The target is holo-[acyl-carrier-protein] synthase from Clostridia.

Target sequence: MINCGTDIVKISRLEKALETPGFYEKVFGKSERAEFEKRGARLESLAAAFAAKEAFGKALGTGIRGFSLCEAEVLHKENGAPYLFLSGKAKAVSDKIHAEFSLSLSHDGDYATAFVICVTKGENIL

Starting minibinder sequence: NSIEELSEEIEKRIEQLKNLIDFYKNDVAPDEGYYGDGSIFIDLFEDLLIDIEELEKKLEEAEQ

Modelled complex:
């Protein structure tokens, strides 16, 4: 089964939200924050990562709840390609349905976007 | 100036609360049926309100 999700985030609105104490740490996981800080990530990168978390939830489909945004982290491979790293309840749900994810990010002007593809094991496990 | 500094801190927290509400309404709530837990935003809202209440108490004391 193939599902997808997409999301768009207004970068300037995220910038203002980041001024709220605790926002950064509650939204972005520890590994994600460490990578942002090491790489000197720009605001559009944080906005794209936020959009990716929303797109991830959409790609999992309707009726799935109970995981926090920080449980779906956006990390980067050595070649710069983004990927989702899951923990907590997000990981538990994904593992139960044998889901695999692909992620693409973009930004232009005051907007960042994310697109997530979710591929689950077919019913033909015989 | 302790009074002026406390007043500025209260205004800052109120502006942060307004910005967080705006972000939640536009970028979070429309997608709530498809993704994770919105409780971190509740925590952030409550923390801002507690900060404002504490600052208001300090301002009251400073104005006596």

All structures and effects on binding described here are a model's predictions, not measurements.

What happens with N19W + G36Y, in the binder's first helix and the loop that follows it?

Result: The pair is predicted to impair binding. Trp19 extends Asn19's contact with target Lys16 to Arg13 and Ala17, and Tyr36 reaches target Glu54 and Ile64. However, binder Asp22 and Asn26 stop packing against target Arg13, and binder Leu20 leaves target Phe23, losses that may outweigh the additions.

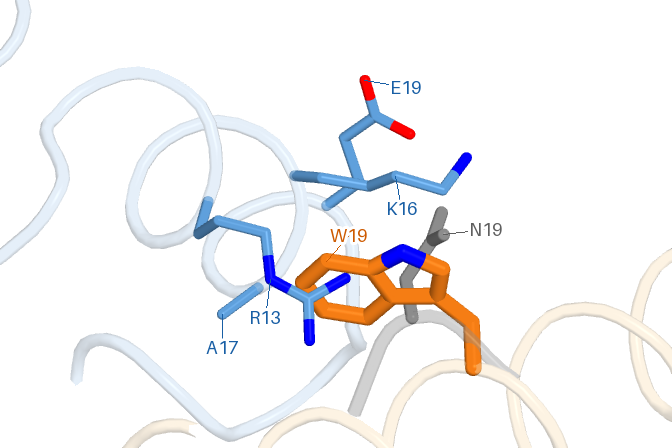
N19W, with the old side chain in gray, the new one in orange, and target Arg13, Lys16, Ala17 and Glu19 in blue. Throughout, dashed lines are the polar contacts of just the one model drawn; a bond that most other predictions lack is treated as absent in the text.

How does I3A + Y35Q + I40W fare, spanning both helices and the loop?

Result: This is a predicted loss. In the second helix, Trp40 exchanges isoleucine's contacts with target Lys26 and Val27 for a hydrophobic patch of Phe23, Val27, Phe50 and Leu69. Gln35 gives up the tyrosine's contact with target Gly57, and position 3 stays off the interface. No single mutation can be blamed.

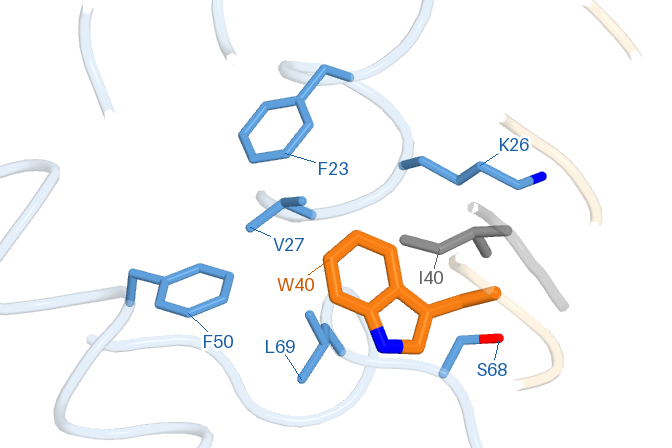
I40W among target Phe23, Lys26, Val27, Phe50 and Leu69.

What does Q16E + L44Y do, with a mutation in each helix?

Result: It is predicted to be strongly deleterious, and the binder cannot be placed reliably. In the parent sequence, Gln16 hydrogen-bonds to the backbone of target Glu19, while Leu44 nestles against target Thr20, Gly22, Phe23 and Lys26. Charge repulsion at 16 or crowding at 44 could be responsible.

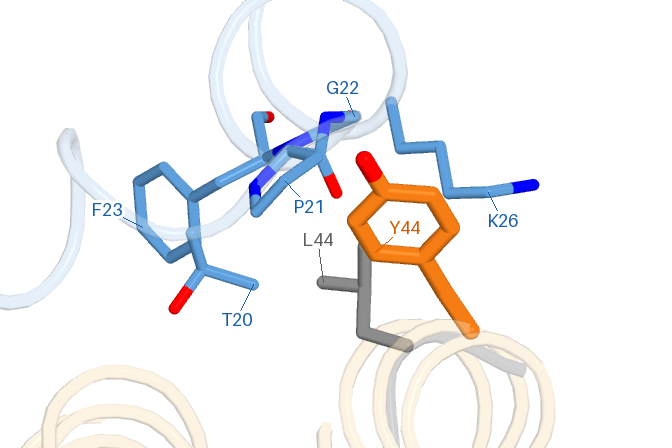
L44Y overlaid on the parent's pose, near target Thr20, Gly22, Phe23 and Lys26.

What if a leucine in each helix is replaced, as in L20Y + L48Q?

Result: A large loss is predicted. Tyr20 keeps the contact with target Phe23 and adds Thr20, while Gln48 stays on target Thr20 and bonds to the Pro21 backbone. Binder Phe41 and Asp22 lose their packing, so the larger ring may disturb the fit nearby.

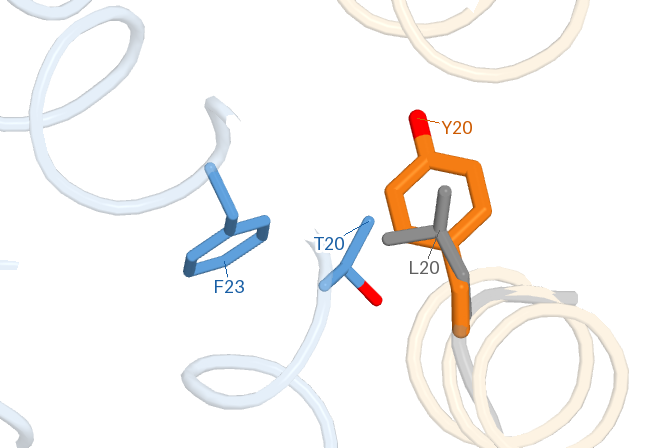
L20Y beside target Thr20 and Phe23.

What comes of D27L + V28M + D31T, where the first helix meets the loop?

Result: The candidate is predicted to impair binding severely. Salt bridges from binder Asp27 to target Arg13 and from binder Asp31 to target Lys58 disappear. Leu27 now touches target Phe50, but Met28 loses valine's contact with it, so there seems to be little compensation for the missing charge pairs.

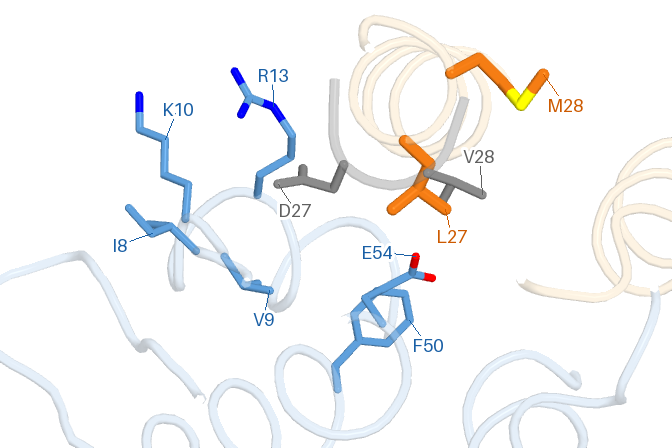
D27L + V28M near target Lys10, Arg13 and Phe50.

How does D22E + I40W + D43E, which enlarges side chains on both helices, compare?

Result: It is predicted to be deleterious. Trp40 again reaches the hydrophobic patch, and Glu43 preserves the salt bridge to target Lys26. Glu22 only grazes target Arg13, the aspartate's former partner, and binder Phe41 leaves target Phe23. The contacts do not single out a cause.

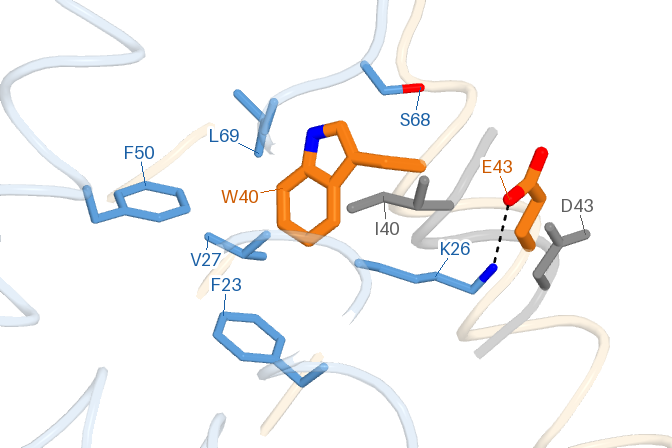
I40W + D43E with target Phe23, Lys26, Phe50 and Leu69.

What is the effect of the helix mutations N19Q + D27Y + F41I?

Result: The predicted loss is large, with no dependable binding pose. The original residues contact target Lys16, Arg13 and Phe23, respectively. Tyrosine cannot reproduce Asp27's salt bridge, which is one plausible contributor.

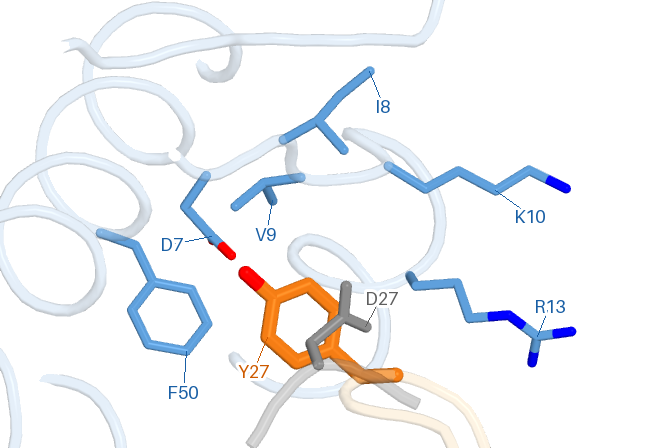
D27Y near target Val9, Lys10, Arg13 and Phe50.

What about I40W + F45R, both in the second helix?

Result: The pair is predicted to improve binding, and this candidate becomes the parent sequence. Trp40 retains isoleucine's contact with target Lys26 and spreads its broad ring over Phe23, Phe50 and Leu69. Neither residue at 45 touches the target steadily. Binder Phe23 gains target Val9, and binder Asp37 pairs backbones with target Ile64, although binder Asp22 loses its salt bridge. Since I40W also appears in losing candidates, its value may depend on the accompanying mutations.

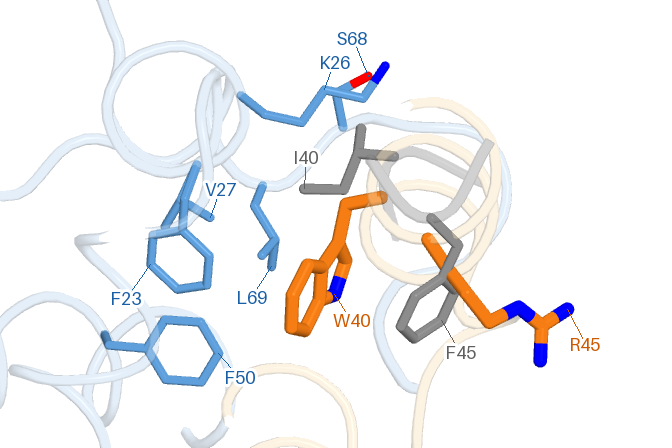
I40W + F45R with target Phe23, Lys26, Phe50 and Leu69.

What does E8A + N26Y do in the first helix?

Result: It is predicted to be neutral, so the parent sequence stays. Position 8 lies off the interface, and Tyr26 rests against target Arg13 as asparagine does, with no evident benefit from the ring.

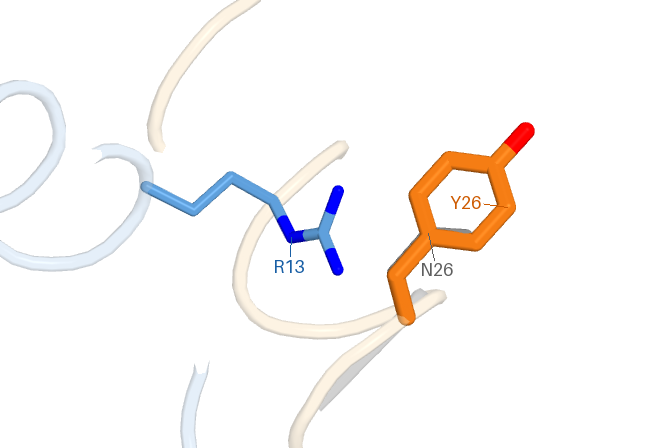
N26Y beside target Arg13.

How does the binder respond to L20F + N26L + L44F across its helices?

Result: Binding is predicted to suffer greatly, and no reliable pose emerges. The parent's Leu20 and Leu44 both touch target Phe23, while its Asn26 touches target Arg13. The new rings may be too bulky for the space the leucines occupy.

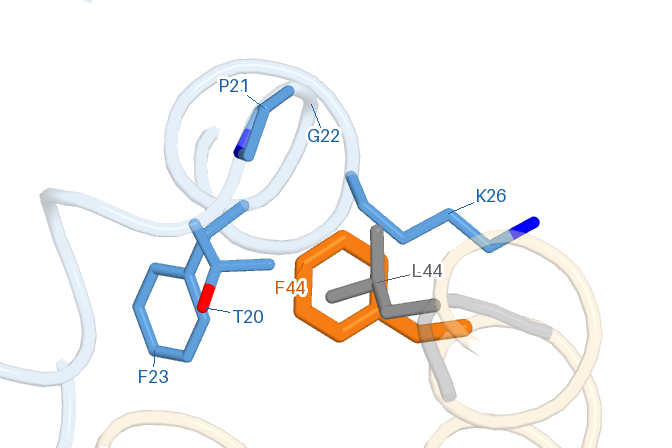
L44F overlaid on the parent's pose, near target Gly22, Phe23 and Lys26.

What follows from N26R + D31H + D43M, which makes the binder less negative?

Result: The set is predicted to be deleterious. Arg26 keeps the contact with target Arg13 but brings a like charge close. His31 trades the salt bridge with target Lys58 for a hydrogen bond to target Asp7, and Met43 touches target Lys26 without pairing with its charge. Poorer charge complementarity is a reasonable explanation.

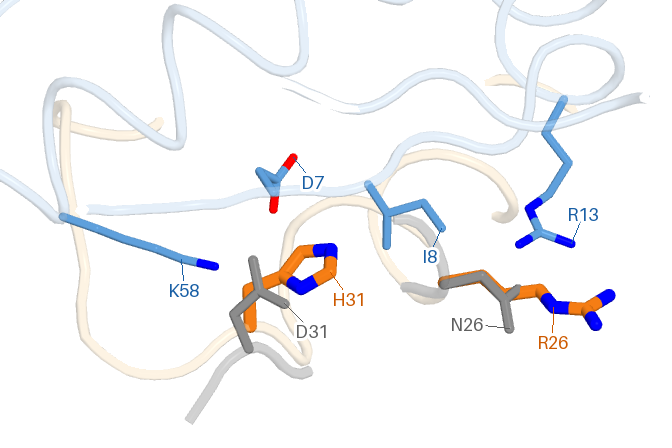
N26R + D31H with target Asp7, Arg13 and Lys58.

How does Q16H + Y34L + D37E fare, in the first helix and loop?

Result: It is predicted to impair binding. His16 keeps the bond to target Glu19 and adds contacts with Thr20 and Pro21. However, Leu34 loses the tyrosine's packing against target Lys58 and Gly61, and Glu37 loses the backbone bond to target Ile64. The cost may therefore lie in the loop.

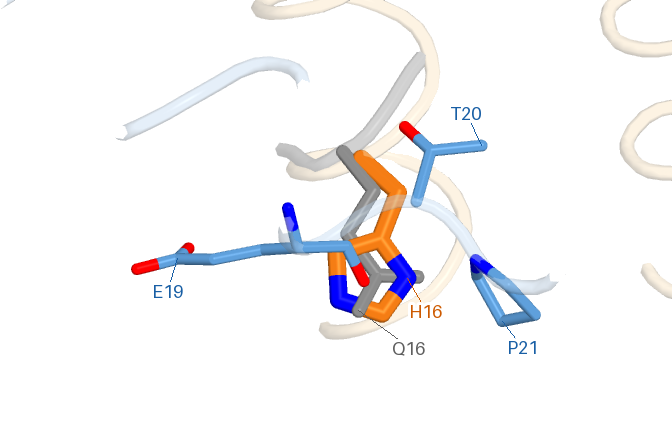
Q16H beside target Glu19, Thr20 and Pro21.

What happens with Y34R + L48F, in the loop and second helix?

Result: This brings a large predicted loss. Phe48 keeps target Thr20 and adds Pro21, whereas Arg34 leaves target Lys58 and Gly61 and merely brushes Gly63. A positive side chain may be a poor substitute for an aromatic one near that lysine.

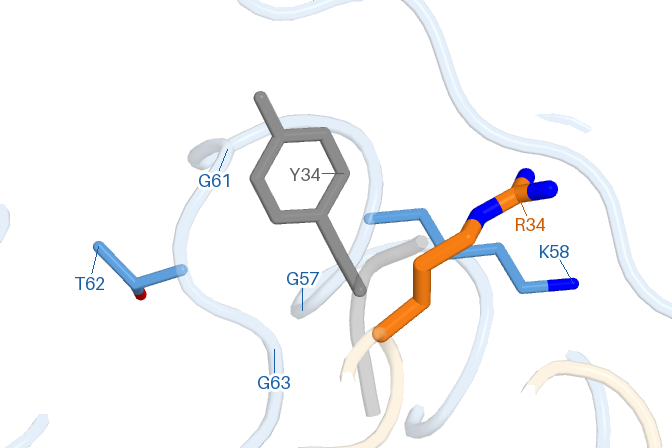
Y34R near target Lys58, Gly61 and Gly63.

What comes of N26K + G33S + Y35Q, in the first helix and loop?

Result: The set is predicted to be beneficial and joins the parent sequence. Where Tyr35 only skims a target loop, Gln35 hydrogen-bonds to its Gly61 backbone, lies against Thr62 and bonds to Arg65 through its own backbone. Binder Tyr34 switches from target Lys58 and Gly61 to a hydrogen bond with Glu54, and binder Asp37 gains one to target Gly66. Ser33 makes no lasting contact, and binder Lys26 stays against target Arg13 despite their like charges. The loop's new bonds may explain the gain, though Y35Q does not form them in the earlier candidate carrying it.

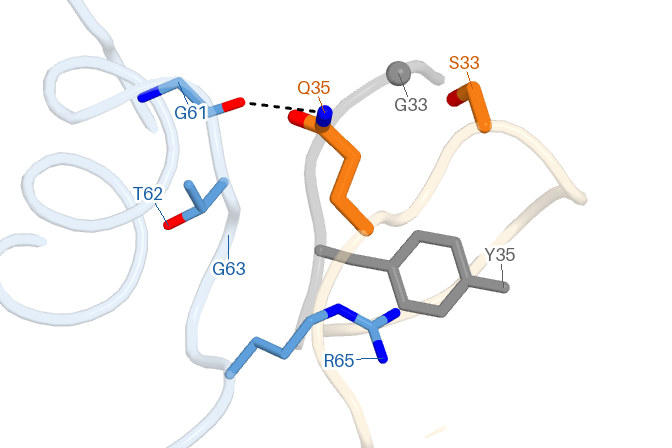
G33S + Y35Q with target Gly61, Thr62, Gly63 and Arg65.

What is the effect of L20V + D27L in the first helix?

Result: It is predicted to be strongly deleterious. Val20 touches target Thr20 instead of Phe23. Leu27 meets target Phe50 but forfeits the salt bridge to Arg13 and the bond to the Lys10 backbone, while binder Val28 loses target Phe50. Again, hydrophobic contact seems unable to replace the aspartate's polar interactions.

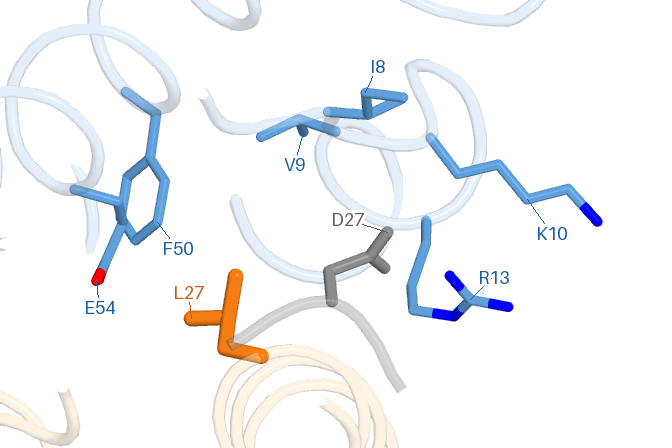
D27L near target Lys10, Arg13 and Phe50.

How does E9K + Q16N + P30K compare, along the first helix and into the loop?

Result: Predicted binding is about unchanged, and the mutations are not kept. Asn16 preserves the bond to target Glu19, and position 9 remains off the interface. Unlike proline, Lys30 forms a salt bridge with target Asp7, but it also approaches the like charge of target Lys58. Binder Tyr34 and Gln35 lose their bonds to target Glu54 and Gly61, so gains and losses may cancel.

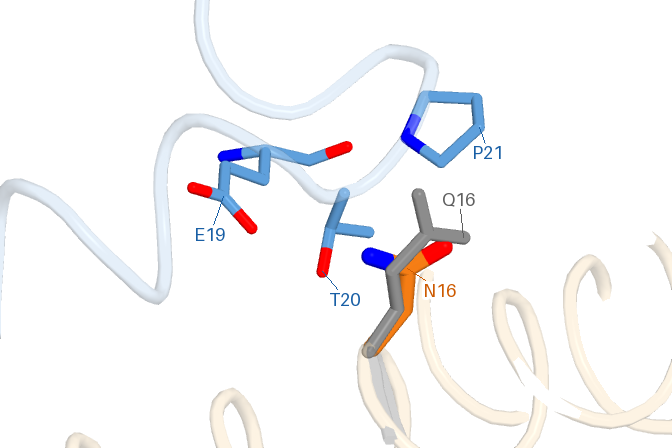
Q16N beside target Glu19, Thr20 and Pro21.

What about the helix mutations D22Q + D27Y + W40L?

Result: They are predicted to impair binding sharply, leaving the pose uncertain. The parent's Asp22 hardly contacts the target, so the likelier causes are removal of Asp27's salt bridge and of Trp40's coverage of the hydrophobic patch.

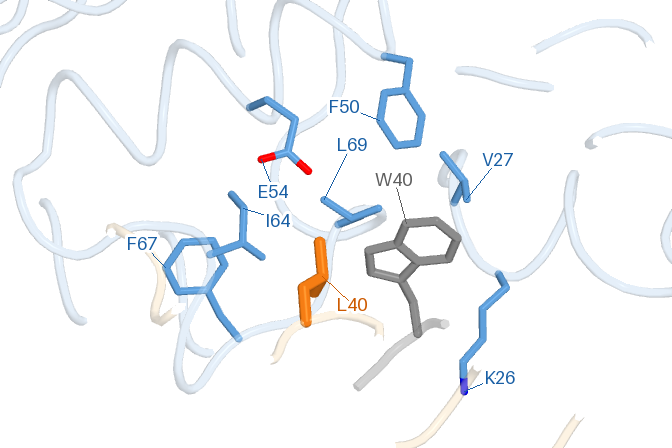
W40L overlaid on the parent's pose, near target Lys26, Phe50 and Leu69.

The best design overall carries N26K + G33S + Y35Q + I40W + F45R, a large predicted gain over the start, and its interface is modelled with confidence.

Final sequence: NSIEELSEEIEKRIEQLKNLIDFYKKDVAPDESYQGDGSWFIDLREDLLIDIEELEKKLEEAEQ

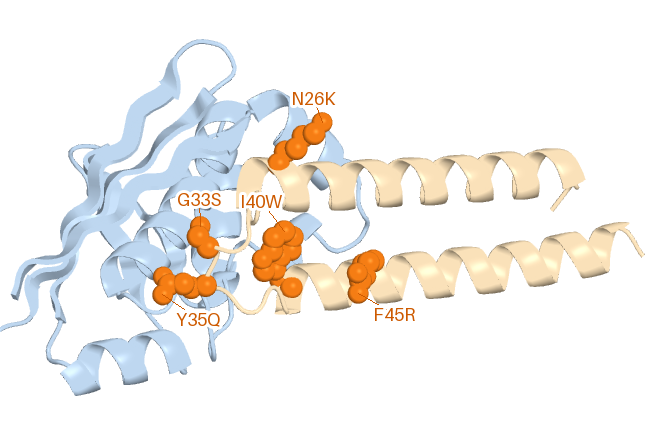
The final complex, with the target in pale blue, the binder in pale orange and the mutated side chains as orange spheres.

What does this target want from a binder?

The predictions favor a hydrophobic center with aromatic residues at binder positions 23 and 40. Binder Phe23, never varied here, lies against target Val9, Arg13, Leu14, Ala17, Phe23 and Phe50, while binder Trp40 covers target Phe23, Lys26, Phe50 and Leu69. Around them, the favored side chains are aliphatic: leucine at 20, 44 and 48, and valine at 28.

At the edges, the predictions favor acids facing the target's positive charges, with binder Asp27 at target Arg13 and binder Asp43 at target Lys26. They also favor a hydrogen-bond donor at position 16 for the backbone of target Glu19, and a binder loop whose Tyr34, Gln35 and Asp37 bond to target Glu54 and the stretch from Gly61 to Gly66. Binder position 26 appears more tolerant.

The predictions argue against removing the acid at 27, placing aromatic rings at 20 or 44, and replacing Tyr34. Because these mutations all come in combinations, their individual effects remain inferences. Across the candidates, new contacts seldom bring a predicted gain when the established polar anchors or the fit of the leucines are disturbed.